# Mutations in a nanobody modelled against an HPr family phosphocarrier protein

A phenylalanine on a helix of the target, an HPr family phosphocarrier protein from Eubacteriales, offered a broad aromatic face to the nanobody. Isoleucines and methionines lay around it, with charged and polar residues nearby. All structures and all gains or losses in binding described here came from computation, and none was checked experimentally.

Target sequence: MLEFKVLLNMIEDAKKFVSIASKYNMDIIARNPKSIYEVDASSIMGMFSLDLSDPIIITTNNDELGRKFKTEVKKYIVH

Starting nanobody: QVQLQESGGGLVQAGGSLRLSCAASGTNFIIIYAGWYRQAPGKERELVASINIAGITNYADSVKGRFTISRDNAKNTVYLQMNSLKPEDTAVYYCAVLVVNSRNFDDYSDYWGQGTQVTVSS

Predicted starting complex, target first:
Amino acid sequence: MLEFKVLLNMIEDAKKFVSIASKYNMDIIARNPKSIYEVDASSIMGMFSLDLSDPIIITTNNDELGRKFKTEVKKYIVH
Amino acid sequence: QVQLQESGGGLVQAGGSLRLSCAASGTNFIIIYAGWYRQAPGKERELVASINIAGITNYADSVKGRFTISRDNAKNTVYLQMNSLKPEDTAVYYCAVLVVNSRNFDDYSDYWGQGTQVTVSS
């Protein structure tokens, strides 16, 4: 299980992130820190129900595909 | 397709107020995010305020406590109430919306208004 943070505070960043996430056959879960509310990162509607002005937490359930995904979205990754 | 009509800009004295409106029209759409952006001459476009489908709002630090974003879902209209205006708020203001097709949530697009001038004189 891989976990990292991303910042998607521009419309185009969030759109691109969802598009990339949609290419992977695995569960990619997004949530705000300190929240139990989780959404599917491949769902544009789900992602825009989160507070995207702050870094959000991404969790993947496949380490091999998760590493590939993390590399592809590396420009959005924050501490 | 969705069309945006912006209104409410103009010239105002410092300390004054303006209310911007952005009305979206079209068929079979749901607004899932709306934002007001501004661009002053020689500067980059910046996000001023946003509101998402859950009602979560965000503001640029420079406008917090002075500006309020809101939406009227029945009218598909987004508002920016701008109070205590300063000369530094002078810019072209753009409405931007992200919509989904109400019949297919995987079908989404963003739309941008033409811009409305706000000028705050000292």

Residues were numbered sequentially along each chain, without an antibody numbering scheme. At the start, the binder's CDR1 lay against target I11, I44, M45 and F48, CDR2 met the stretch from target F48 to S53, and CDR3 extended from target K15 to M45. Each mutant was made from, and compared with, the best design up to that point, called the working design.

## A96G and Y108N

The CDR3 mutations A96G and Y108N were predicted to destabilize the complex. Binder Y108 had rested against target K15 and I44, which the shorter asparagine only grazed, while position 96 stayed marginal to target I11. Binder I32 also lost its packing on target I44 and F48. Reduced nonpolar contact may have outweighed new hydrogen bonds elsewhere, and the starting design was retained.

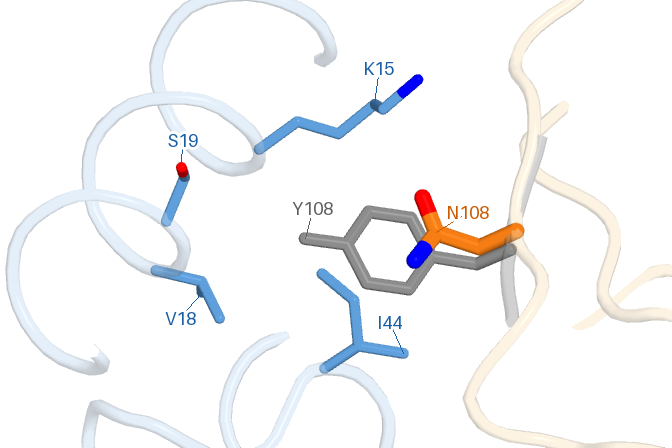
Y108N beside target K15, V18, S19 and I44, with the old side chain in gray, the new one in orange and target residues in blue. In every panel, a dashed line is a polar contact in that particular model; some don't hold up in repeat predictions, and the text doesn't count them.

## I56Y, F105W and Y108N

With I56Y, F105W and Y108N, computed binding went down. The tyrosine in CDR2 added target L50 to the existing contact with D51, and the tryptophan in CDR3 still lay on target M45. However, binder N108 kept only target I44, and binder N58 lost its hydrogen bonds to target D51 and S53. The larger rings evidently brought no net benefit in this combination.

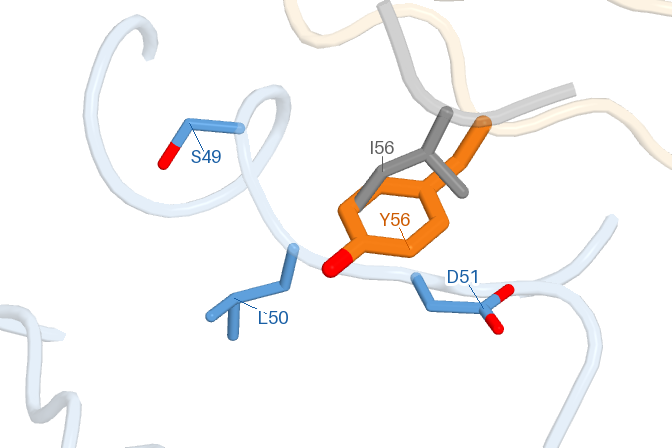
I56Y beside target S49, L50 and D51.

## I32L and Y33K

The CDR1 mutant I32L/Y33K ranked far lower. Binder I32 had contacted target I44, M45 and F48, and binder Y33 had covered target I11 and F48. The mutant could not be placed reliably on the target, so its contacts were unknown. Putting a charged lysine against such a hydrophobic surface was a plausible cause, although the leucine could have contributed.

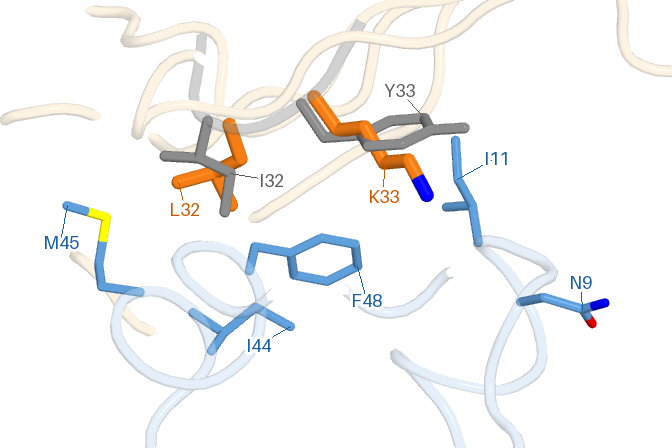
I32L and Y33K with target N9, I11, I44, M45 and F48.

## Y33F and F105P

Y33F combined with F105P gave a poorer predicted binder. The phenylalanine met target I11 and F48 as the tyrosine had, and the proline still touched target M45, so the contacts did not explain the decline. Proline offers less surface than phenylalanine and restricts the backbone, either of which might have mattered in CDR3.

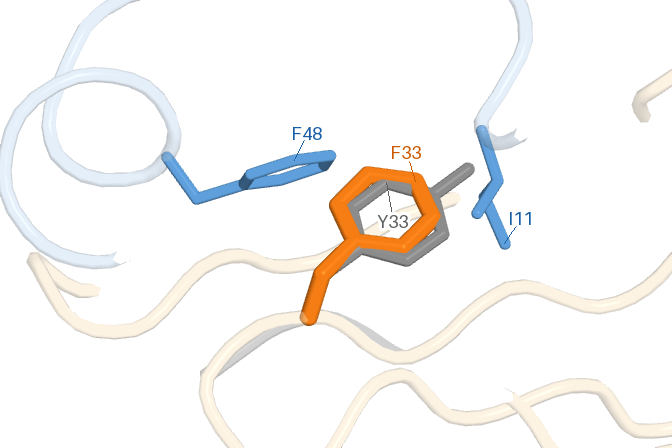
Y33F beside target I11 and F48.

## Y33F, N58P and A96I

The mutant carrying Y33F, N58P and A96I came out ahead in the prediction and became the working design. Binder F33 preserved the ring contact with target I11 and F48, and I96 packed against target I11, which alanine had hardly reached. In CDR2, P58 stayed against target S53 but gave up the asparagine's hydrogen bonds to D51 and S53. Better hydrophobic coverage may have compensated, though no single mutation could be credited.

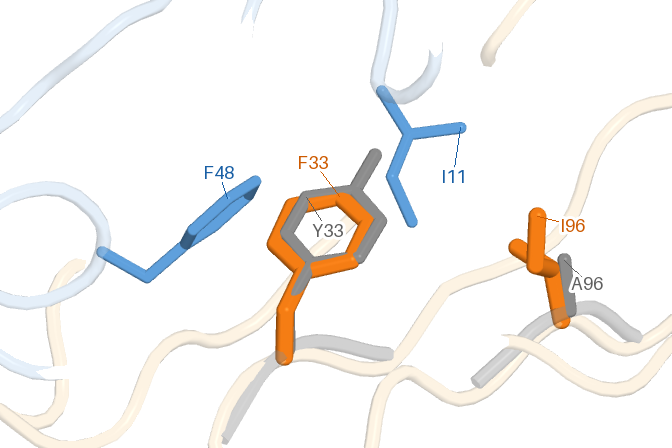
Y33F and A96I beside target I11 and F48.

## I96G and Y108G

Computed binding went up with I96G and Y108G, and both were carried forward. Position 96 largely withdrew from target I11. Position 108 exchanged its packing on target K15 and I44 for a backbone hydrogen bond to K15. The binder's framework also engaged: Y37 packed on target I11 and hydrogen-bonded to the N9 backbone, while L47 met target S53. Removing bulk may have let the nanobody settle differently, offsetting the contacts that binder I32 lost with target I44 and F48.

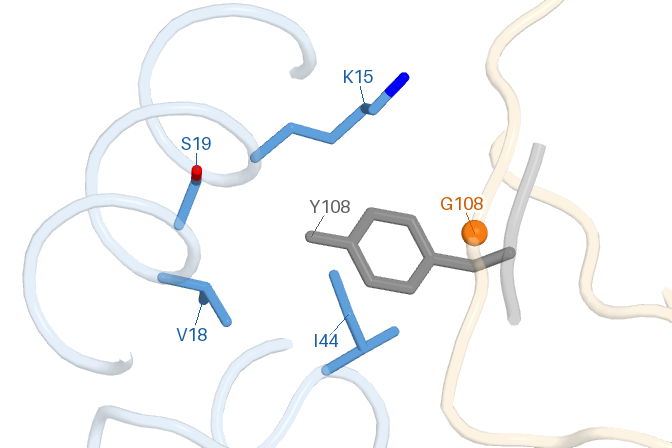
Y108G beside target K15, V18, S19 and I44.

## N52Y, F105Y and S109E

N52Y, F105Y and S109E together ranked lower than the working design. Binder N52, in CDR2, had hydrogen-bonded to the backbone of target F48, S49 and L50. Tyrosine instead packed on target F48 and D51 and bonded to the L52 backbone. Binder Y105 remained on target M45, and E109 formed no salt bridge with target K15. Loss of the asparagine's network was a likely cost.

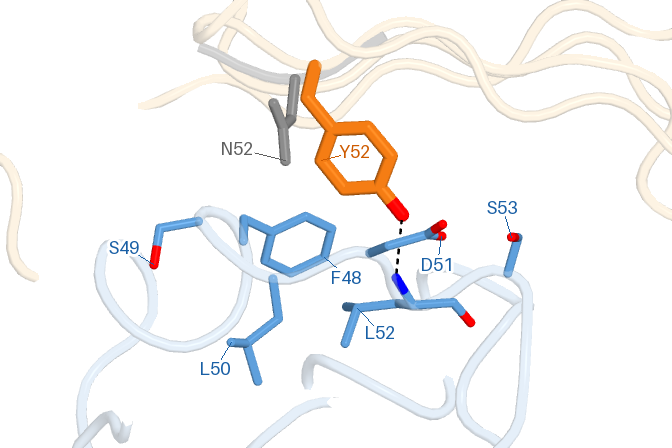
N52Y with target F48, S49, L50, D51, L52 and S53.

## P58H and L98I

The pair P58H and L98I was predicted to destabilize the complex severely. Histidine gained a hydrogen bond to target S53 but lost the contact that proline had by then made with D51. In CDR3, I98 kept target I11 and F48 and traded K15 for I44. The framework contacts from binder Y37 to target N9 and from binder L47 to target S53 disappeared, suggesting a disturbance beyond the mutated side chains.

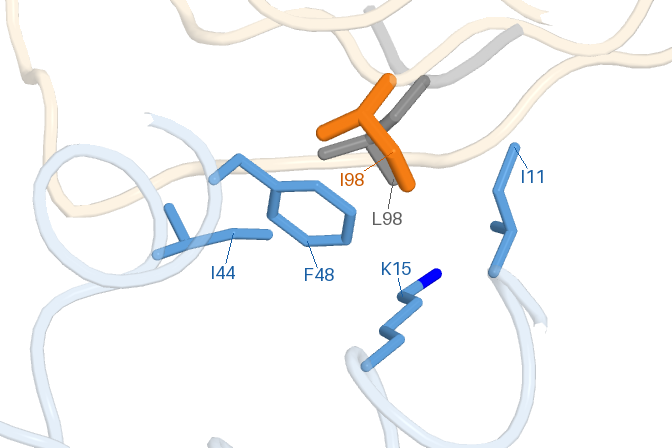
L98I among target I11, K15, I44 and F48.

## N52S and G108D

N52S with G108D came out behind in the prediction. Binder D108 formed a salt bridge with target K15 and touched I44, replacing the glycine's backbone hydrogen bond. Binder S52, however, only brushed target F48 and S49. Serine was probably too short to reproduce the asparagine's backbone bonds, and the new charge pair did not rescue the mutant.

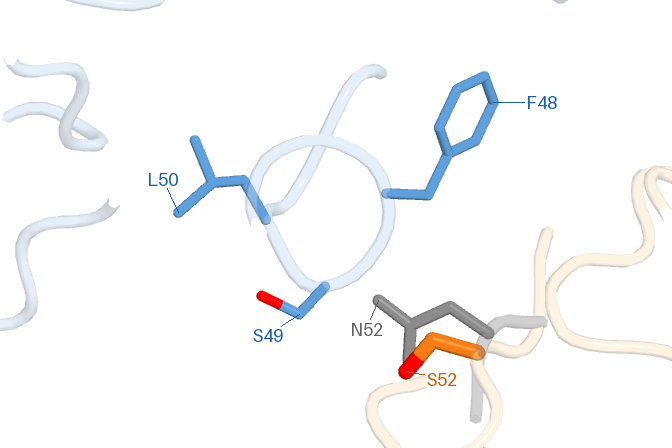
N52S beside target F48, S49 and L50.

## I56V, L98G and G108Y

Computed binding went down sharply with I56V, L98G and G108Y. Valine maintained the contact with target D51, and the restored tyrosine covered target K15, I44 and F48. Binder L98 had packed against target I11, K15 and F48, whereas glycine scarcely reached I11. Emptying this central position probably cost more than the tyrosine could return, and binder N52 also lost its hold on target S49.

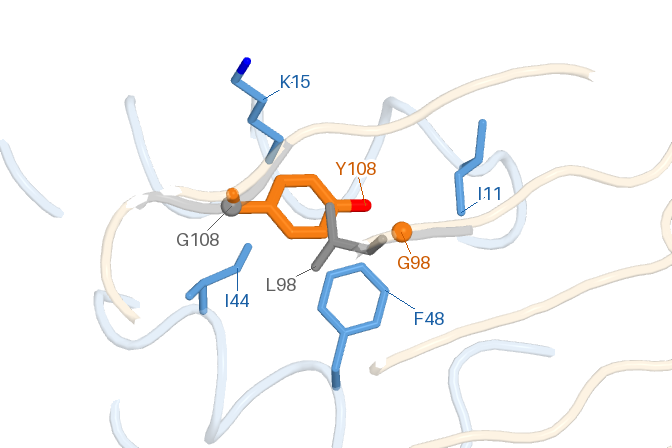
G108Y and L98G with target I11, K15, I44 and F48.

## I53V and S109N

I53V and S109N left predicted binding essentially unchanged, and neither was kept. Binder I53, in CDR2, had only grazed target M45, and valine made no persistent contact. Position 109 remained at the fringe of target K15. Both positions appeared peripheral enough to tolerate these modest changes.

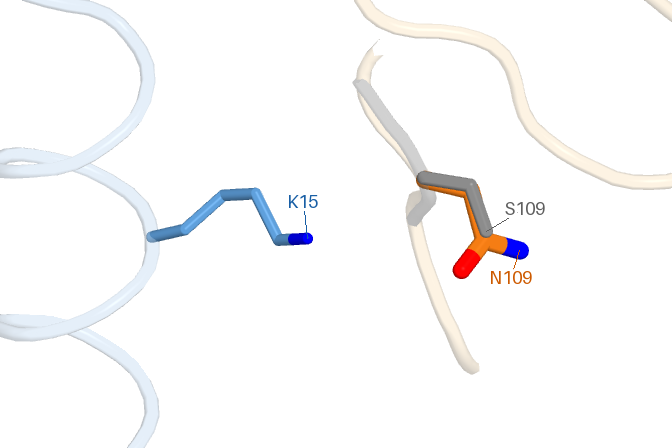
S109N near target K15.

## V97M, L98I and D106N

The CDR3 mutant V97M/L98I/D106N ranked about level with the working design and was not adopted. Positions 97 and 106 stayed marginal to target I11 and I44, respectively. Binder I98 again traded target K15 for I44, and binder G108 lost its hydrogen bond to K15. Isoleucine was thus tolerable at 98 in this setting, which pointed to P58H, or its pairing with L98I, as the earlier liability.

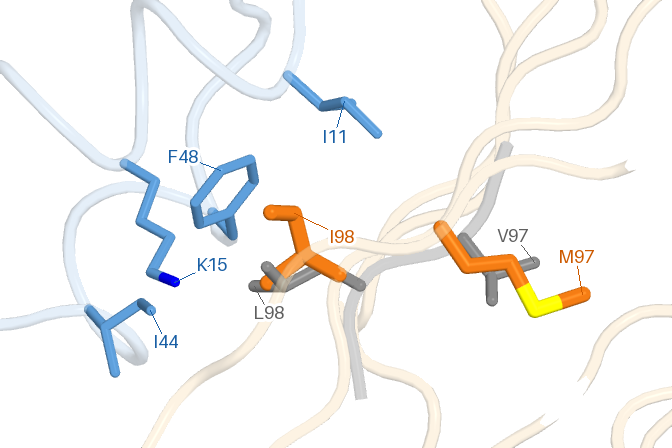
L98I and V97M with target I11, K15, I44 and F48.

## I56P and L98Y

I56P and L98Y produced a much poorer predicted binder. Binder Y98 added target I44 to the leucine's contacts, but P56 no longer held target D51. Binder N52 also lost its hydrogen bonds to the backbone of target S49 and L50. Proline may have distorted CDR2, or the bulky tyrosine may have displaced the nanobody; this mutant could not distinguish the two.

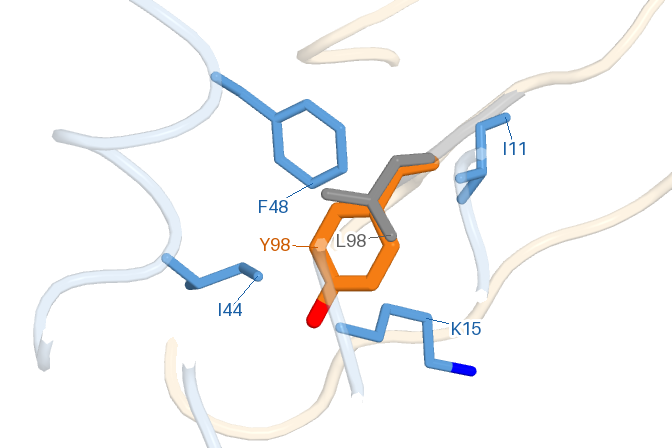
L98Y among target I11, K15, I44 and F48.

## I32M and N52L

The mutant with I32M and N52L fell far behind in the prediction. Methionine preserved the CDR1 contact with target M45. Leucine resembles asparagine in size, but its side chain cannot form hydrogen bonds, and it only skimmed target F48 through D51. Leaving the target backbone without its polar partner was the likelier source of the loss.

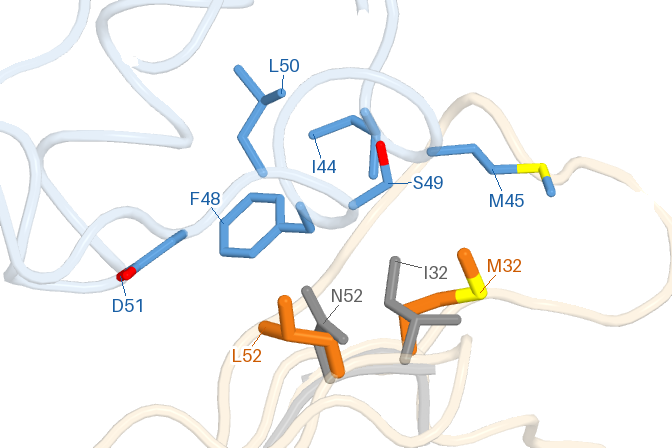
N52L and I32M with target I44, M45, F48, S49, L50 and D51.

## G108F and S109Y

Introducing G108F and S109Y lowered computed binding. Binder F108 packed on target I44 and M45 but gave up the backbone bond to K15, which Y109 hardly touched. Binder F105 lost target M45, and binder Y37 lost target I11. The new ring at 108 seemed to displace existing contacts as it made its own.

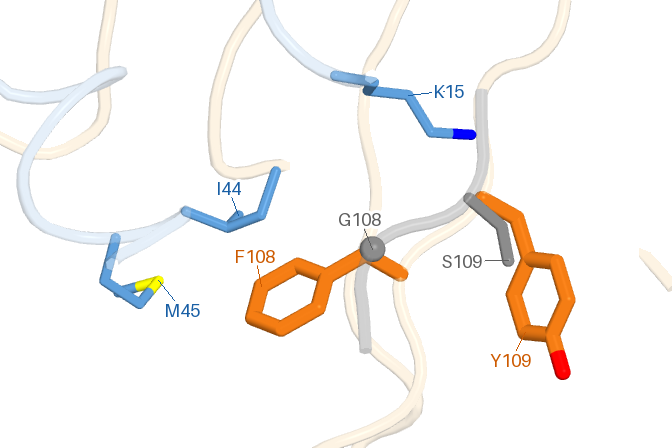
G108F and S109Y with target K15, I44 and M45.

## F33L and N52S

F33L together with N52S ranked far lower. Leucine still contacted target I11 and F48, but serine again failed to make the asparagine's backbone bonds, and binder Y37 lost its bond to target N9. The drop exceeded that of the earlier N52S mutant, suggesting that the ring at 33 mattered too, although that mutant had also carried G108D.

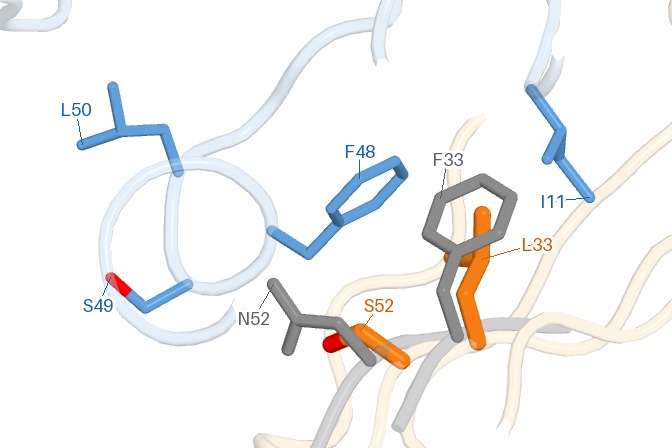
F33L and N52S with target I11, F48, S49 and L50.

## L98M and S109Y

L98M and S109Y were predicted to stabilize the complex, and this mutant became the working design. Methionine kept target K15 and F48 while exchanging I11 for I44, and binder I32 regained target F48. Binder G108 lost its bond to target K15, and Y109, like the serine before it, made little contact. A flexible, unbranched side chain at 98 may have fitted the hydrophobic surface better, but its effect was not isolated.

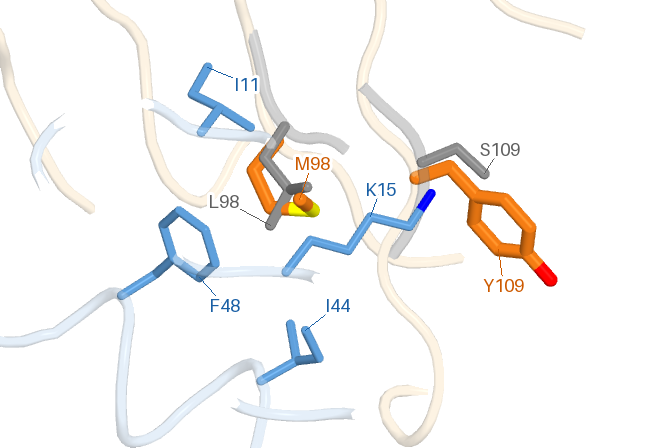
L98M and S109Y with target I11, K15, I44 and F48.

## F33L and Y109L

With F33L and Y109L, computed binding went down steeply. Position 109 stayed peripheral to target K15, and binder L33 retained target I11 and F48. Binder Y37 again lost its bond to target N9, and binder P58 left target D51. A second large decline with F33L suggested that a flat ring at 33 helped to seat the surrounding interface.

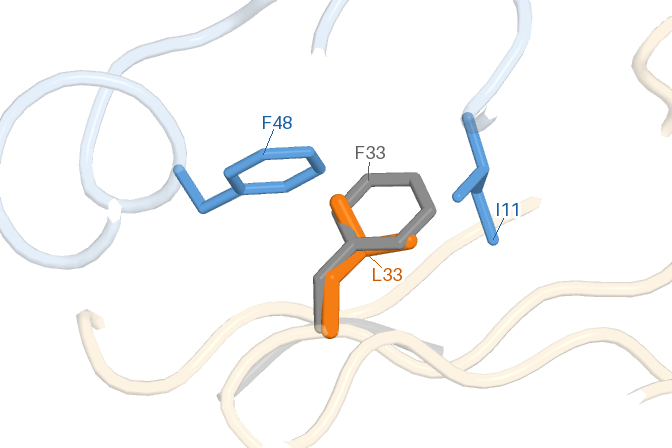
F33L beside target I11 and F48.

## F33I and F105L

F33I and F105L also made a far poorer predicted binder. Isoleucine reached target I11 and F48, but leucine largely let go of target M45. The same Y37 and P58 contacts were lost as in the preceding mutant, and binder M98 left target I44. Again, an aliphatic side chain seemed an inadequate substitute at 33, with weaker coverage of target M45 a possible further cost.

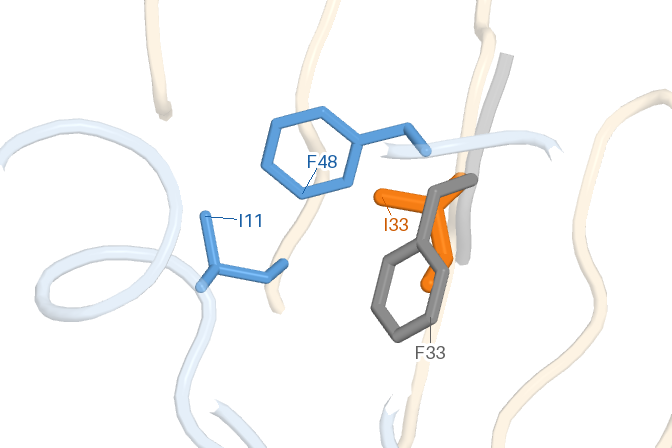
F33I beside target I11 and F48.

## The final design and what the target favored

The best design was the one obtained with L98M and S109Y. It differed from the start by Y33F, N58P, A96G, L98M, Y108G and S109Y, ranked far higher, and had a confidently predicted interface.

Final nanobody: QVQLQESGGGLVQAGGSLRLSCAASGTNFIIIFAGWYRQAPGKERELVASINIAGITPYADSVKGRFTISRDNAKNTVYLQMNSLKPEDTAVYYCGVMVVNSRNFDDGYDYWGQGTQVTVSS

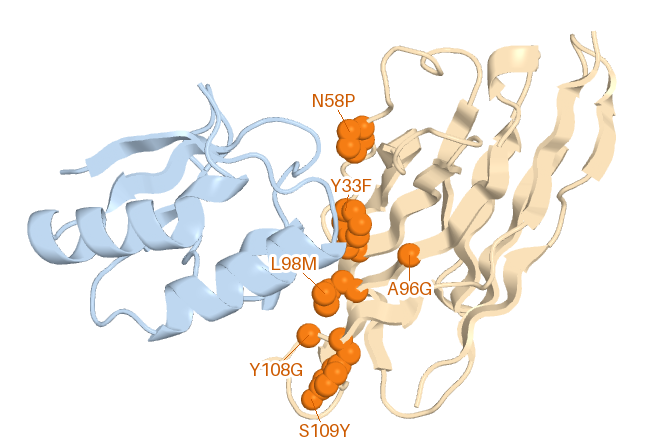
The whole final complex, with the target in pale blue, the binder in pale orange and the side chains that differ from the start as orange spheres.

The predictions favored hydrophobic coverage of target I11, I44, M45 and F48. This came from an aromatic ring at binder position 33, a medium-sized nonpolar residue such as methionine at 98, and I32, V100 and F105. Along the target backbone from F48 to L50, they favored the hydrogen-bonding amide of binder N52, with I56 against target D51 and P58 against D51 and S53.

Glycines at 96 and 108, favored as a pair, accompanied the engagement of the framework. In the final model, binder Y37 met target N9, M10 and I11, and binder W112 lay on target I11 and E12. Salt bridges joined binder R45 to target E12 and binder D110 to target K15, although D110 remained close to the like charge of E12.

The predictions argued against lysine or aliphatic residues at 33, any tested replacement of N52, glycine or tyrosine at 98, and renewed bulk at 108. Because these mutations always came with others, each preference was an inference. Overall, the modelled target favored a close hydrophobic fit around F48 with its neighboring backbone hydrogen bonds intact.